# Editing a minibinder against a bacterial putative nucleotidyltransferase

The target is a putative nucleotidyltransferase from bacteria.

Target sequence: MNKQVLDLSSFAKAVKTLKEALAEHAKDKTNLFVRDSVIQRFEYTYELSHKMLKRFLLYSEFSGQDIAEMVFSNIIRTANEKGLLLNNLEKWEEYRKIRNMTSHTYDEIKAKLVVAIVPEFLQEAVFLLEQLQQRSKKL

Starting binder sequence: MPIDESKLTPLERVVLESHREIAAHLEEEMAETEALMAHYKDLDPAEYAAVVKERRQLQDIIEDAQRFSRRFRAYVARRQAQ

Nothing here has been measured: every structure and outcome is a computed prediction.

## Design 1

Q: Claim: a binder with Glu29→Arg, Leu36→Met and Ala65→Lys is predicted to bind better than the incumbent, the best design so far. Agree or disagree?

A: Disagree; it is predicted to bind worse, and the starting design stays. In the binder's first helix, Glu29 hydrogen-bonds to target Ser10, rests against Tyr44 and forms a salt bridge with Lys51. Arginine would face that lysine with a like charge, a plausible cause. However, the variant cannot be placed reliably, and the other two edits, at lightly touching positions, may contribute.

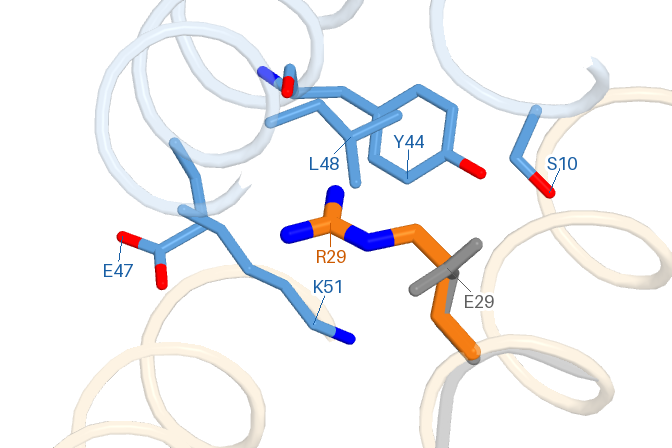
Glu29→Arg laid onto the earlier pose near target Ser10, Tyr44 and Lys51, with the old side chain gray, the new one orange and target residues blue. Here and below, any dashes link polar atoms that lie close in one sampled model; a bond that most other predictions lack is treated as absent in the text.

## Design 2

Q: After Ile61→Leu, does predicted binding go down?

A: No, it stays about level, and the edit is not kept. In the binder's second helix, Ile61 lies against target Glu43 and Glu47. Leucine keeps both and adds Tyr44, so either of these similarly sized hydrocarbon side chains seems to fit.

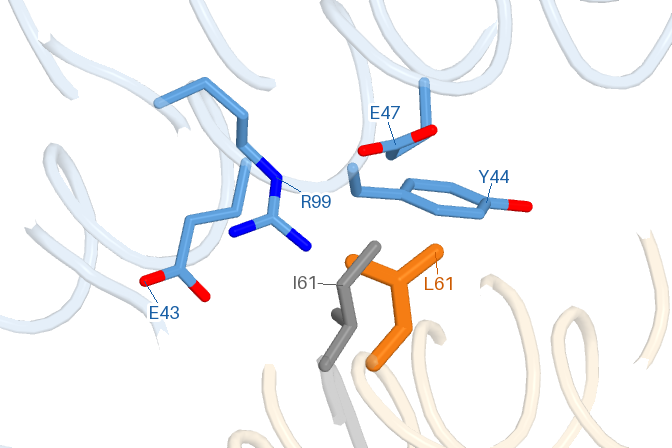
Ile61→Leu beside target Glu43, Tyr44 and Glu47.

## Design 3

Q: Any predicted binding penalty from Glu54→Met, Phe68→Pro and Tyr75→His?

A: Yes, a large one. All three sit in the binder's second helix. Glu54 only skims the target, but Phe68 covers target Asp36, Ile39 and Gln40, and Tyr75 leans on Phe33. Proline removes a ring and tends to break helices, making it the leading suspect, though no dependable pose emerges to check this.

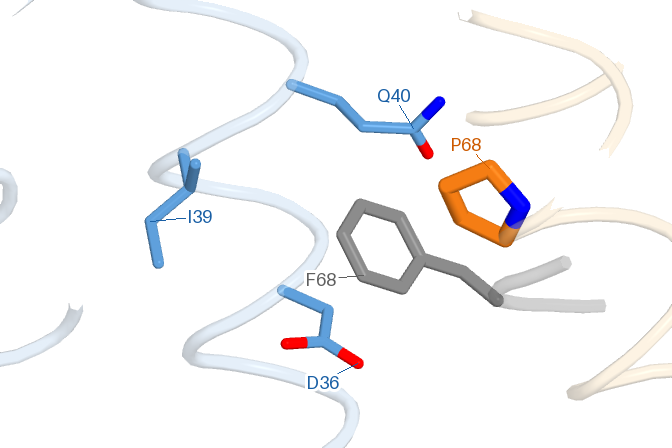
Phe68→Pro with target Asp36, Ile39 and Gln40.

## Design 4

Q: Claim: Glu29→Ala, Asp60→Gly and Ile61→Lys improve predicted binding. Agree or disagree?

A: Disagree; predicted binding is worse, and the pose is uncertain. Alanine cannot make Glu29's bonds to target Ser10 and Lys51. In the binder's second helix, glycine may loosen the backbone where Asp60 brushes target Arg99, while lysine puts a charge at a packing position. Any of these could be responsible.

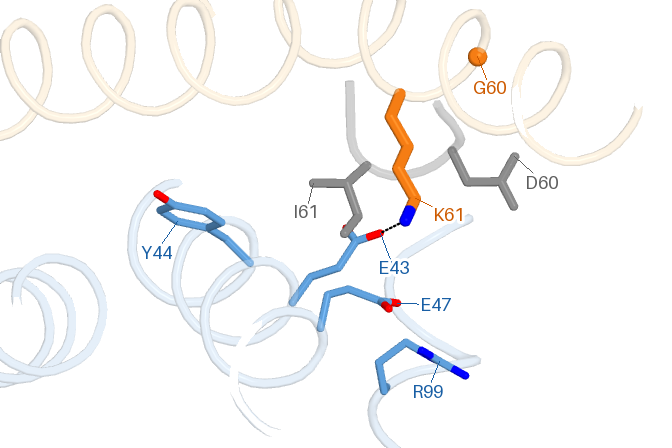
Ile61→Lys and Asp60→Gly near target Glu43, Tyr44, Glu47 and Arg99.

## Design 5

Q: With Val15→Arg, Arg67→Ala and Arg71→Met, does predicted binding fall?

A: Yes, steeply, and no trustworthy pose remains. Val15, in the binder's first helix, touches target Phe33, a greasy neighbor for arginine. In the second helix, Arg67 hydrogen-bonds to target Ser103 and Arg71 pairs with target Asp36. Neither replacement can make those polar links, so there are three candidate causes.

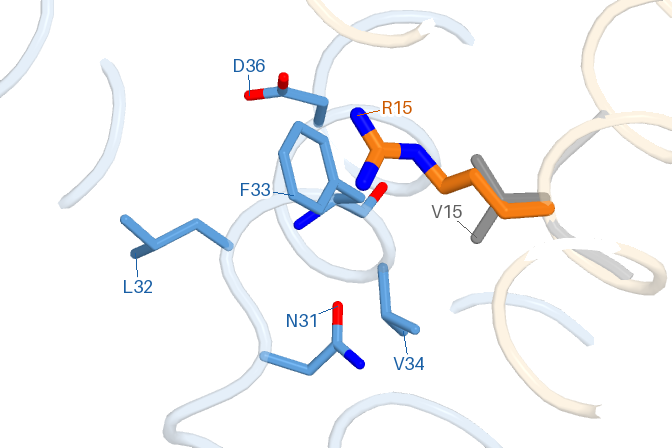
Val15→Arg laid onto the earlier pose near target Asn31, Phe33 and Val34.

## Design 6

Q: Does His25→Phe carry a predicted binding penalty?

A: None, and no bonus either, so the incumbent stays. His25, in the binder's first helix, contacts target Lys13 and Tyr44. Phenylalanine keeps only Tyr44, while binder Glu21 takes up a salt bridge with Lys13. The changes may roughly cancel.

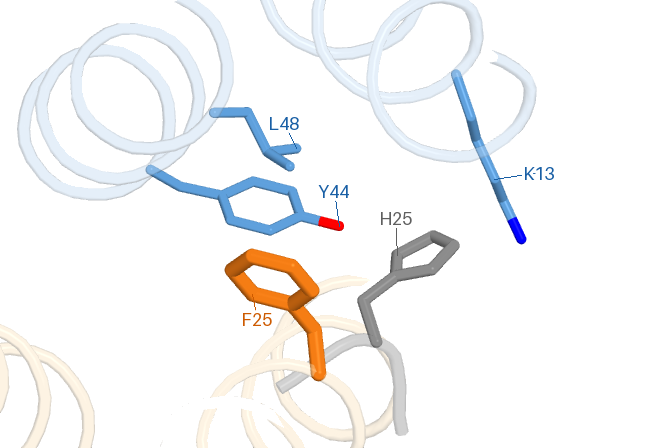
His25→Phe with target Lys13, Tyr44 and Leu48.

## Design 7

Q: Claim: the His19→Asn, Ala50→Ile and Asp64→Lys variant is a better predicted binder than the incumbent. Agree or disagree?

A: Agree, and it becomes the incumbent. In the binder's second helix, Asp64 sits unfavorably close to target Glu43. Lysine turns that into a salt bridge and hydrogen-bonds to target Ser103, although it also nears the positive Arg99. Ile50 nestles against target Gly64, Ile67 and Ala68, where alanine hardly reaches. Binder position 19 stays marginal. Charge matching and fuller packing are both plausible reasons, and this design cannot separate them.

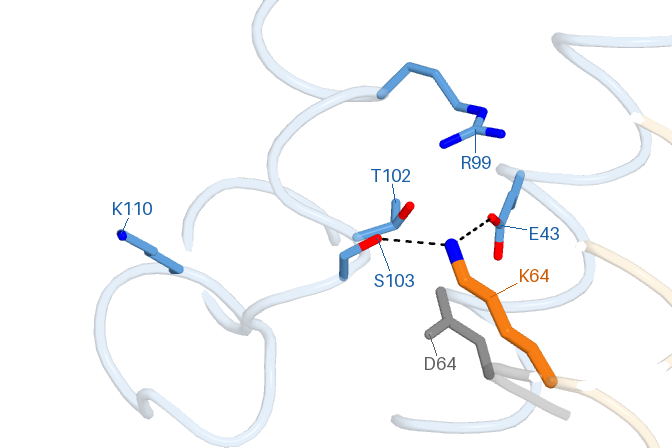
Asp64→Lys among target Glu43, Arg99 and Ser103.

## Design 8

Q: After Arg71→Leu, is predicted binding lower?

A: Yes, so arginine stays. In the incumbent, this second-helix residue only grazes target Phe33 and Asp36, and leucine grazes Phe33 alone. Hydrogen bonds from binder Thr33 to target Lys51 and binder Lys64 to target Ser103 also vanish. Such light local contacts explain little, but a positive charge near Asp36 may help hold the helix in place.

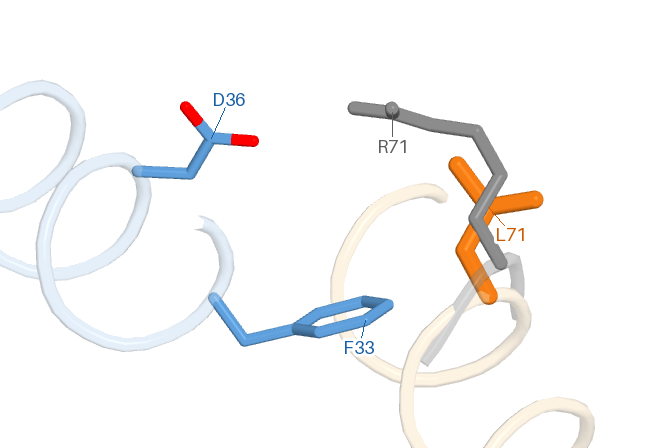
Arg71→Leu beside target Phe33 and Asp36.

## Design 9

Q: Any predicted binding penalty from Ile22→Phe?

A: None; it brings a large bonus, and this design is the new incumbent. Ile22, midway along the binder's first helix, sits against target Arg41 and Tyr44. Phenylalanine holds both and also reaches Gln40. A broad, flat ring probably fills this site better, and can lie against both arginine and tyrosine. The gain belongs to this single edit, and comes despite two contacts lost elsewhere.

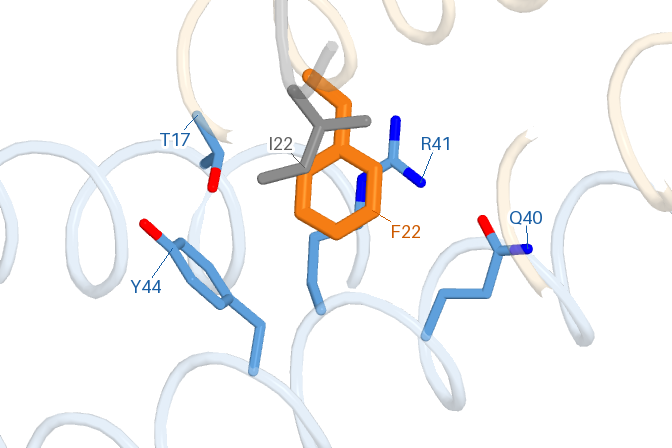
Ile22→Phe among target Gln40, Arg41 and Tyr44.

## Design 10

Q: Claim: Leu11→Ile, Leu36→Glu, Glu47→Val and Glu54→Asp together strengthen predicted binding. Agree or disagree?

A: Agree, and all four are carried forward. In the binder's first helix, Leu36 scarcely meets target Arg55, whereas glutamate forms salt bridges with Lys51 and Arg55. Across on the second helix, Asp54 keeps glutamate's bridge to target Arg55 and adds one to Lys54. Binder Val47 still touches target Leu58, and binder Ile11 keeps target Val34 but loses Asn31. Better matching of the target's positive patch is the likeliest reason, though no edit is isolated.

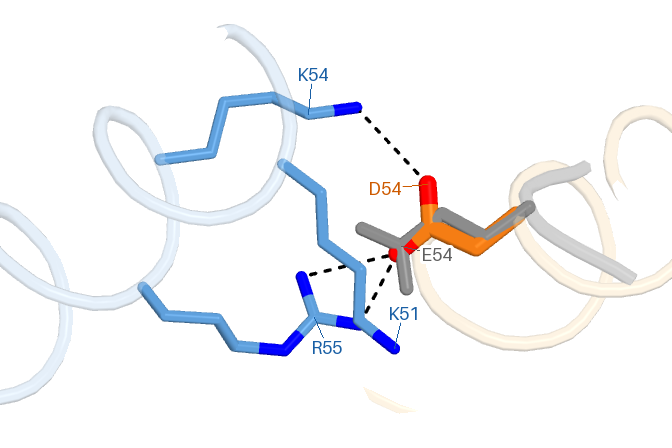
Glu54→Asp facing target Lys51, Lys54 and Arg55.

## Design 11

Q: With His25→Gln, Glu36→Phe, Val47→Phe and Lys64→Ala, does predicted binding go down?

A: No, it holds about level, and the incumbent stays. Binder Phe36 gives up both salt bridges and simply rests on target Arg55, but binder Glu32 steps in to pair with Lys51 and Arg55. Binder Phe47 adds target Gly64, while Gln25 makes only glancing contacts. Binder Ala64 loses the links to target Glu43 and Ser103. Either gains offset these losses, or removing the acid at binder position 64 matters more than having lysine there.

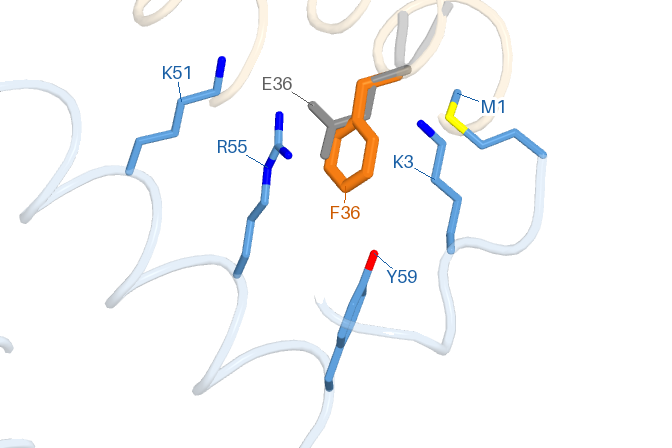
Glu36→Phe near target Lys51, Arg55 and Tyr59.

## Design 12

Q: Is a binding penalty predicted for Glu36→Pro, Ile50→Arg and Leu58→Pro?

A: Yes, a heavy one, with no reliable placement on the target. Each binder helix receives a proline, one replacing Glu36's salt bridges and the other Leu58's contact with target Tyr44. Arginine brings charge where binder Ile50 meets the nonpolar target Ile67 and Ala68. Distorted helices, mismatched chemistry or both could explain it.

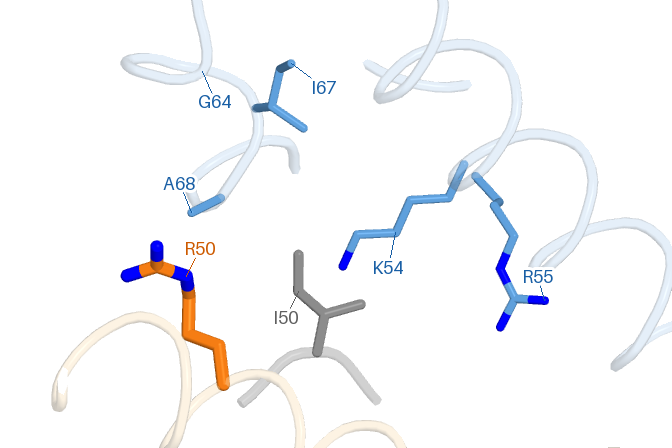
Ile50→Arg near target Lys54, Arg55, Ile67 and Ala68.

## Design 13

Q: Claim: Tyr75→Arg beats the incumbent in predicted binding. Agree or disagree?

A: Disagree; it is about equal and is not kept. Late in the binder's second helix, tyrosine and arginine both lie against target Phe33. Arginine's long chain and flat tip can apparently stand in for the ring.

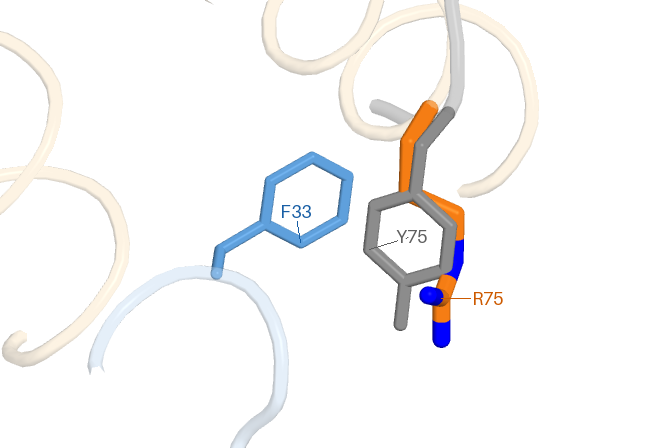
Tyr75→Arg against target Phe33.

## Design 14

Q: After His25→Tyr, Glu32→Leu, Ala46→Thr and Ala65→Tyr, does predicted binding drop?

A: No, it is much the same, so the incumbent remains. In the binder's first helix, Tyr25 adds target Thr17 to the Lys13 contact, and Leu32 removes a like-charge approach to target Asp7. In the second, Thr46 keeps target Gly64 but loses Gln65, and Tyr65, like alanine, hardly touches target Gln40. Binder Phe22 also slips off Gln40. Small gains and losses seem to balance.

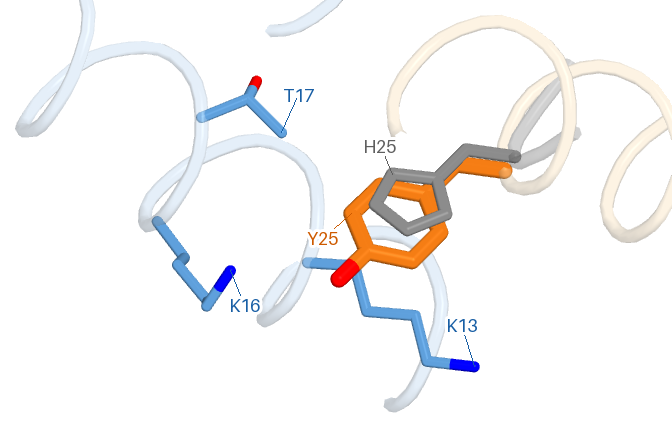
Glu-free close-up of His25→Tyr beside target Lys13, Lys16 and Thr17.

## Design 15

Q: Any predicted binding penalty from Phe22→Trp, Tyr40→Phe and Tyr75→Arg?

A: Yes, a penalty. Binder Trp22 still contacts target Arg41 and Tyr44 and now hydrogen-bonds to Gln40, but binder Ser18 loses its backbone hydrogen bond to Arg41, and binder Glu29 leaves target Leu48. The bigger ring may shift the first helix. Tyr75→Arg is neutral alone and binder position 40 is peripheral, so suspicion falls on tryptophan, without proof.

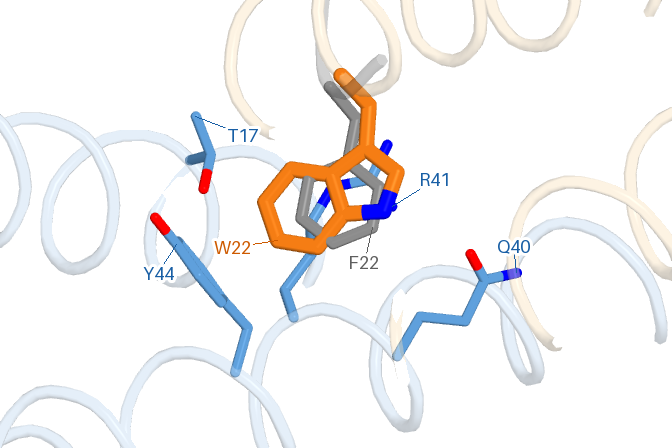
Phe22→Trp among target Gln40, Arg41 and Tyr44.

## Design 16

Q: Claim: Phe22→Asp, Leu26→Tyr, Glu36→Lys and Phe68→Ile give a better predicted binder. Agree or disagree?

A: Disagree; it is predicted to bind far worse. Binder Asp22 gains a salt bridge to target Arg41 but abandons Gln40 and Tyr44. Binder Lys36 hydrogen-bonds to target Gln4 yet brings a like charge to Arg55, and binder Ile68 loses target Phe33. Binder Tyr26 keeps target Tyr44 and adds a hydrogen bond to Gln40. The new polar bonds apparently cannot repay two lost rings and a reversed charge.

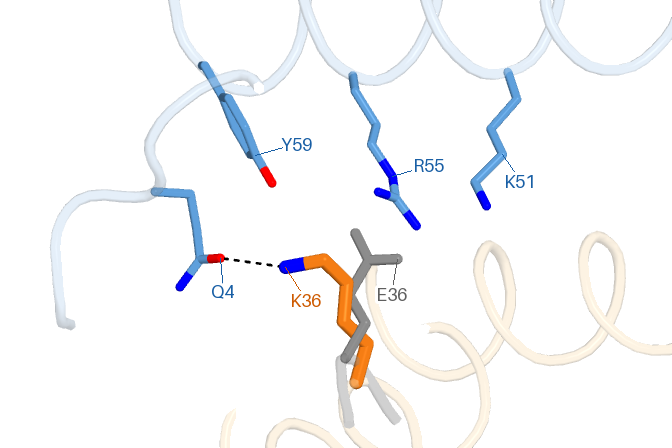
Glu36→Lys near target Gln4, Lys51 and Arg55.

## Design 17

Q: With Val15→Thr, Glu29→Ile, His39→Leu and Phe68→Ile, does predicted binding go down?

A: Yes, and the incumbent stays. Binder Ile29 merely touches target Ser10, losing the hydrogen bond there, the Lys51 salt bridge and the contacts with Tyr44 and Leu48. Binder Ile68 keeps target Asp36 and Gln40 but again misses Phe33. Binder positions 15 and 39 have little contact before or after, so the other two edits are the likelier causes.

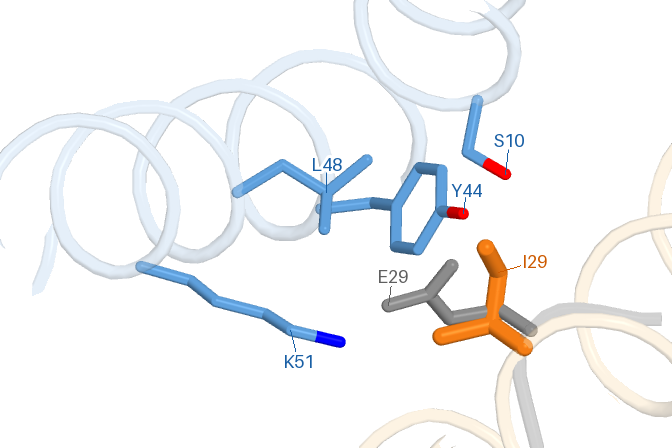
Glu29→Ile with target Ser10, Tyr44, Leu48 and Lys51.

## The resulting binder

Design 10 is the best overall. It carries the edits of designs 7, 9 and 10, has a confidently modelled interface, and is predicted to bind far better than the start.

Final sequence: MPIDESKLTPIERVVLESNREFAAHLEEEMAETEAEMAHYKDLDPAVYAIVVKDRRQLQDIIEKAQRFSRRFRAYVARRQAQ

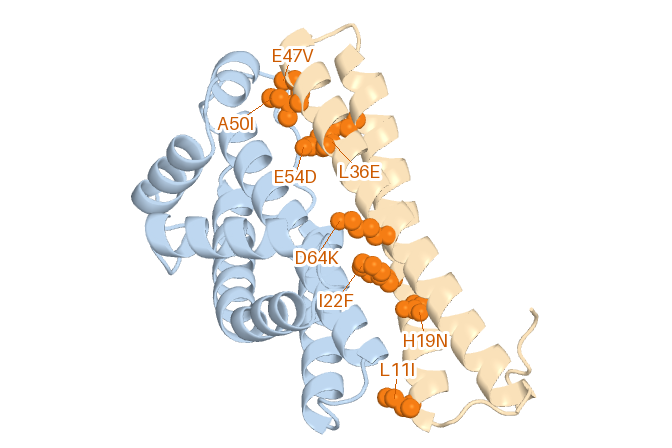
The whole final complex, with the target pale blue, the binder pale orange and side chains that differ from the start shown as orange spheres.

## What this target wants

The predictions favor two intact helices with a nonpolar center and matched charges around it. The clearest preference is phenylalanine at binder position 22, against target Gln40, Arg41 and Tyr44; variants with tryptophan or aspartate there fare worse. Binder Leu26, Leu58 and Ile61 also surround target Tyr44, with leucine acceptable at 61. Binder Phe68, Phe72 and Tyr75 cover target Phe33, and binder Ile50 meets target Ile67 and Ala68.

They favor acids at binder positions 29, 36 and 54, facing target Lys51, Lys54 and Arg55. Every variant lacking Glu29 or Phe68 is predicted to bind worse, though always alongside other edits, whereas Glu32 may be able to cover for Glu36. They also favor arginine at binder position 71, near target Asp36, and lysine, or at least no acid, at 64, near target Glu43. Binder positions 25 and 75 tolerate some variety.

The predictions argue against prolines within the helices, positive charges facing the target's lysine and arginine patch, and trading aromatic packing for polar bonds.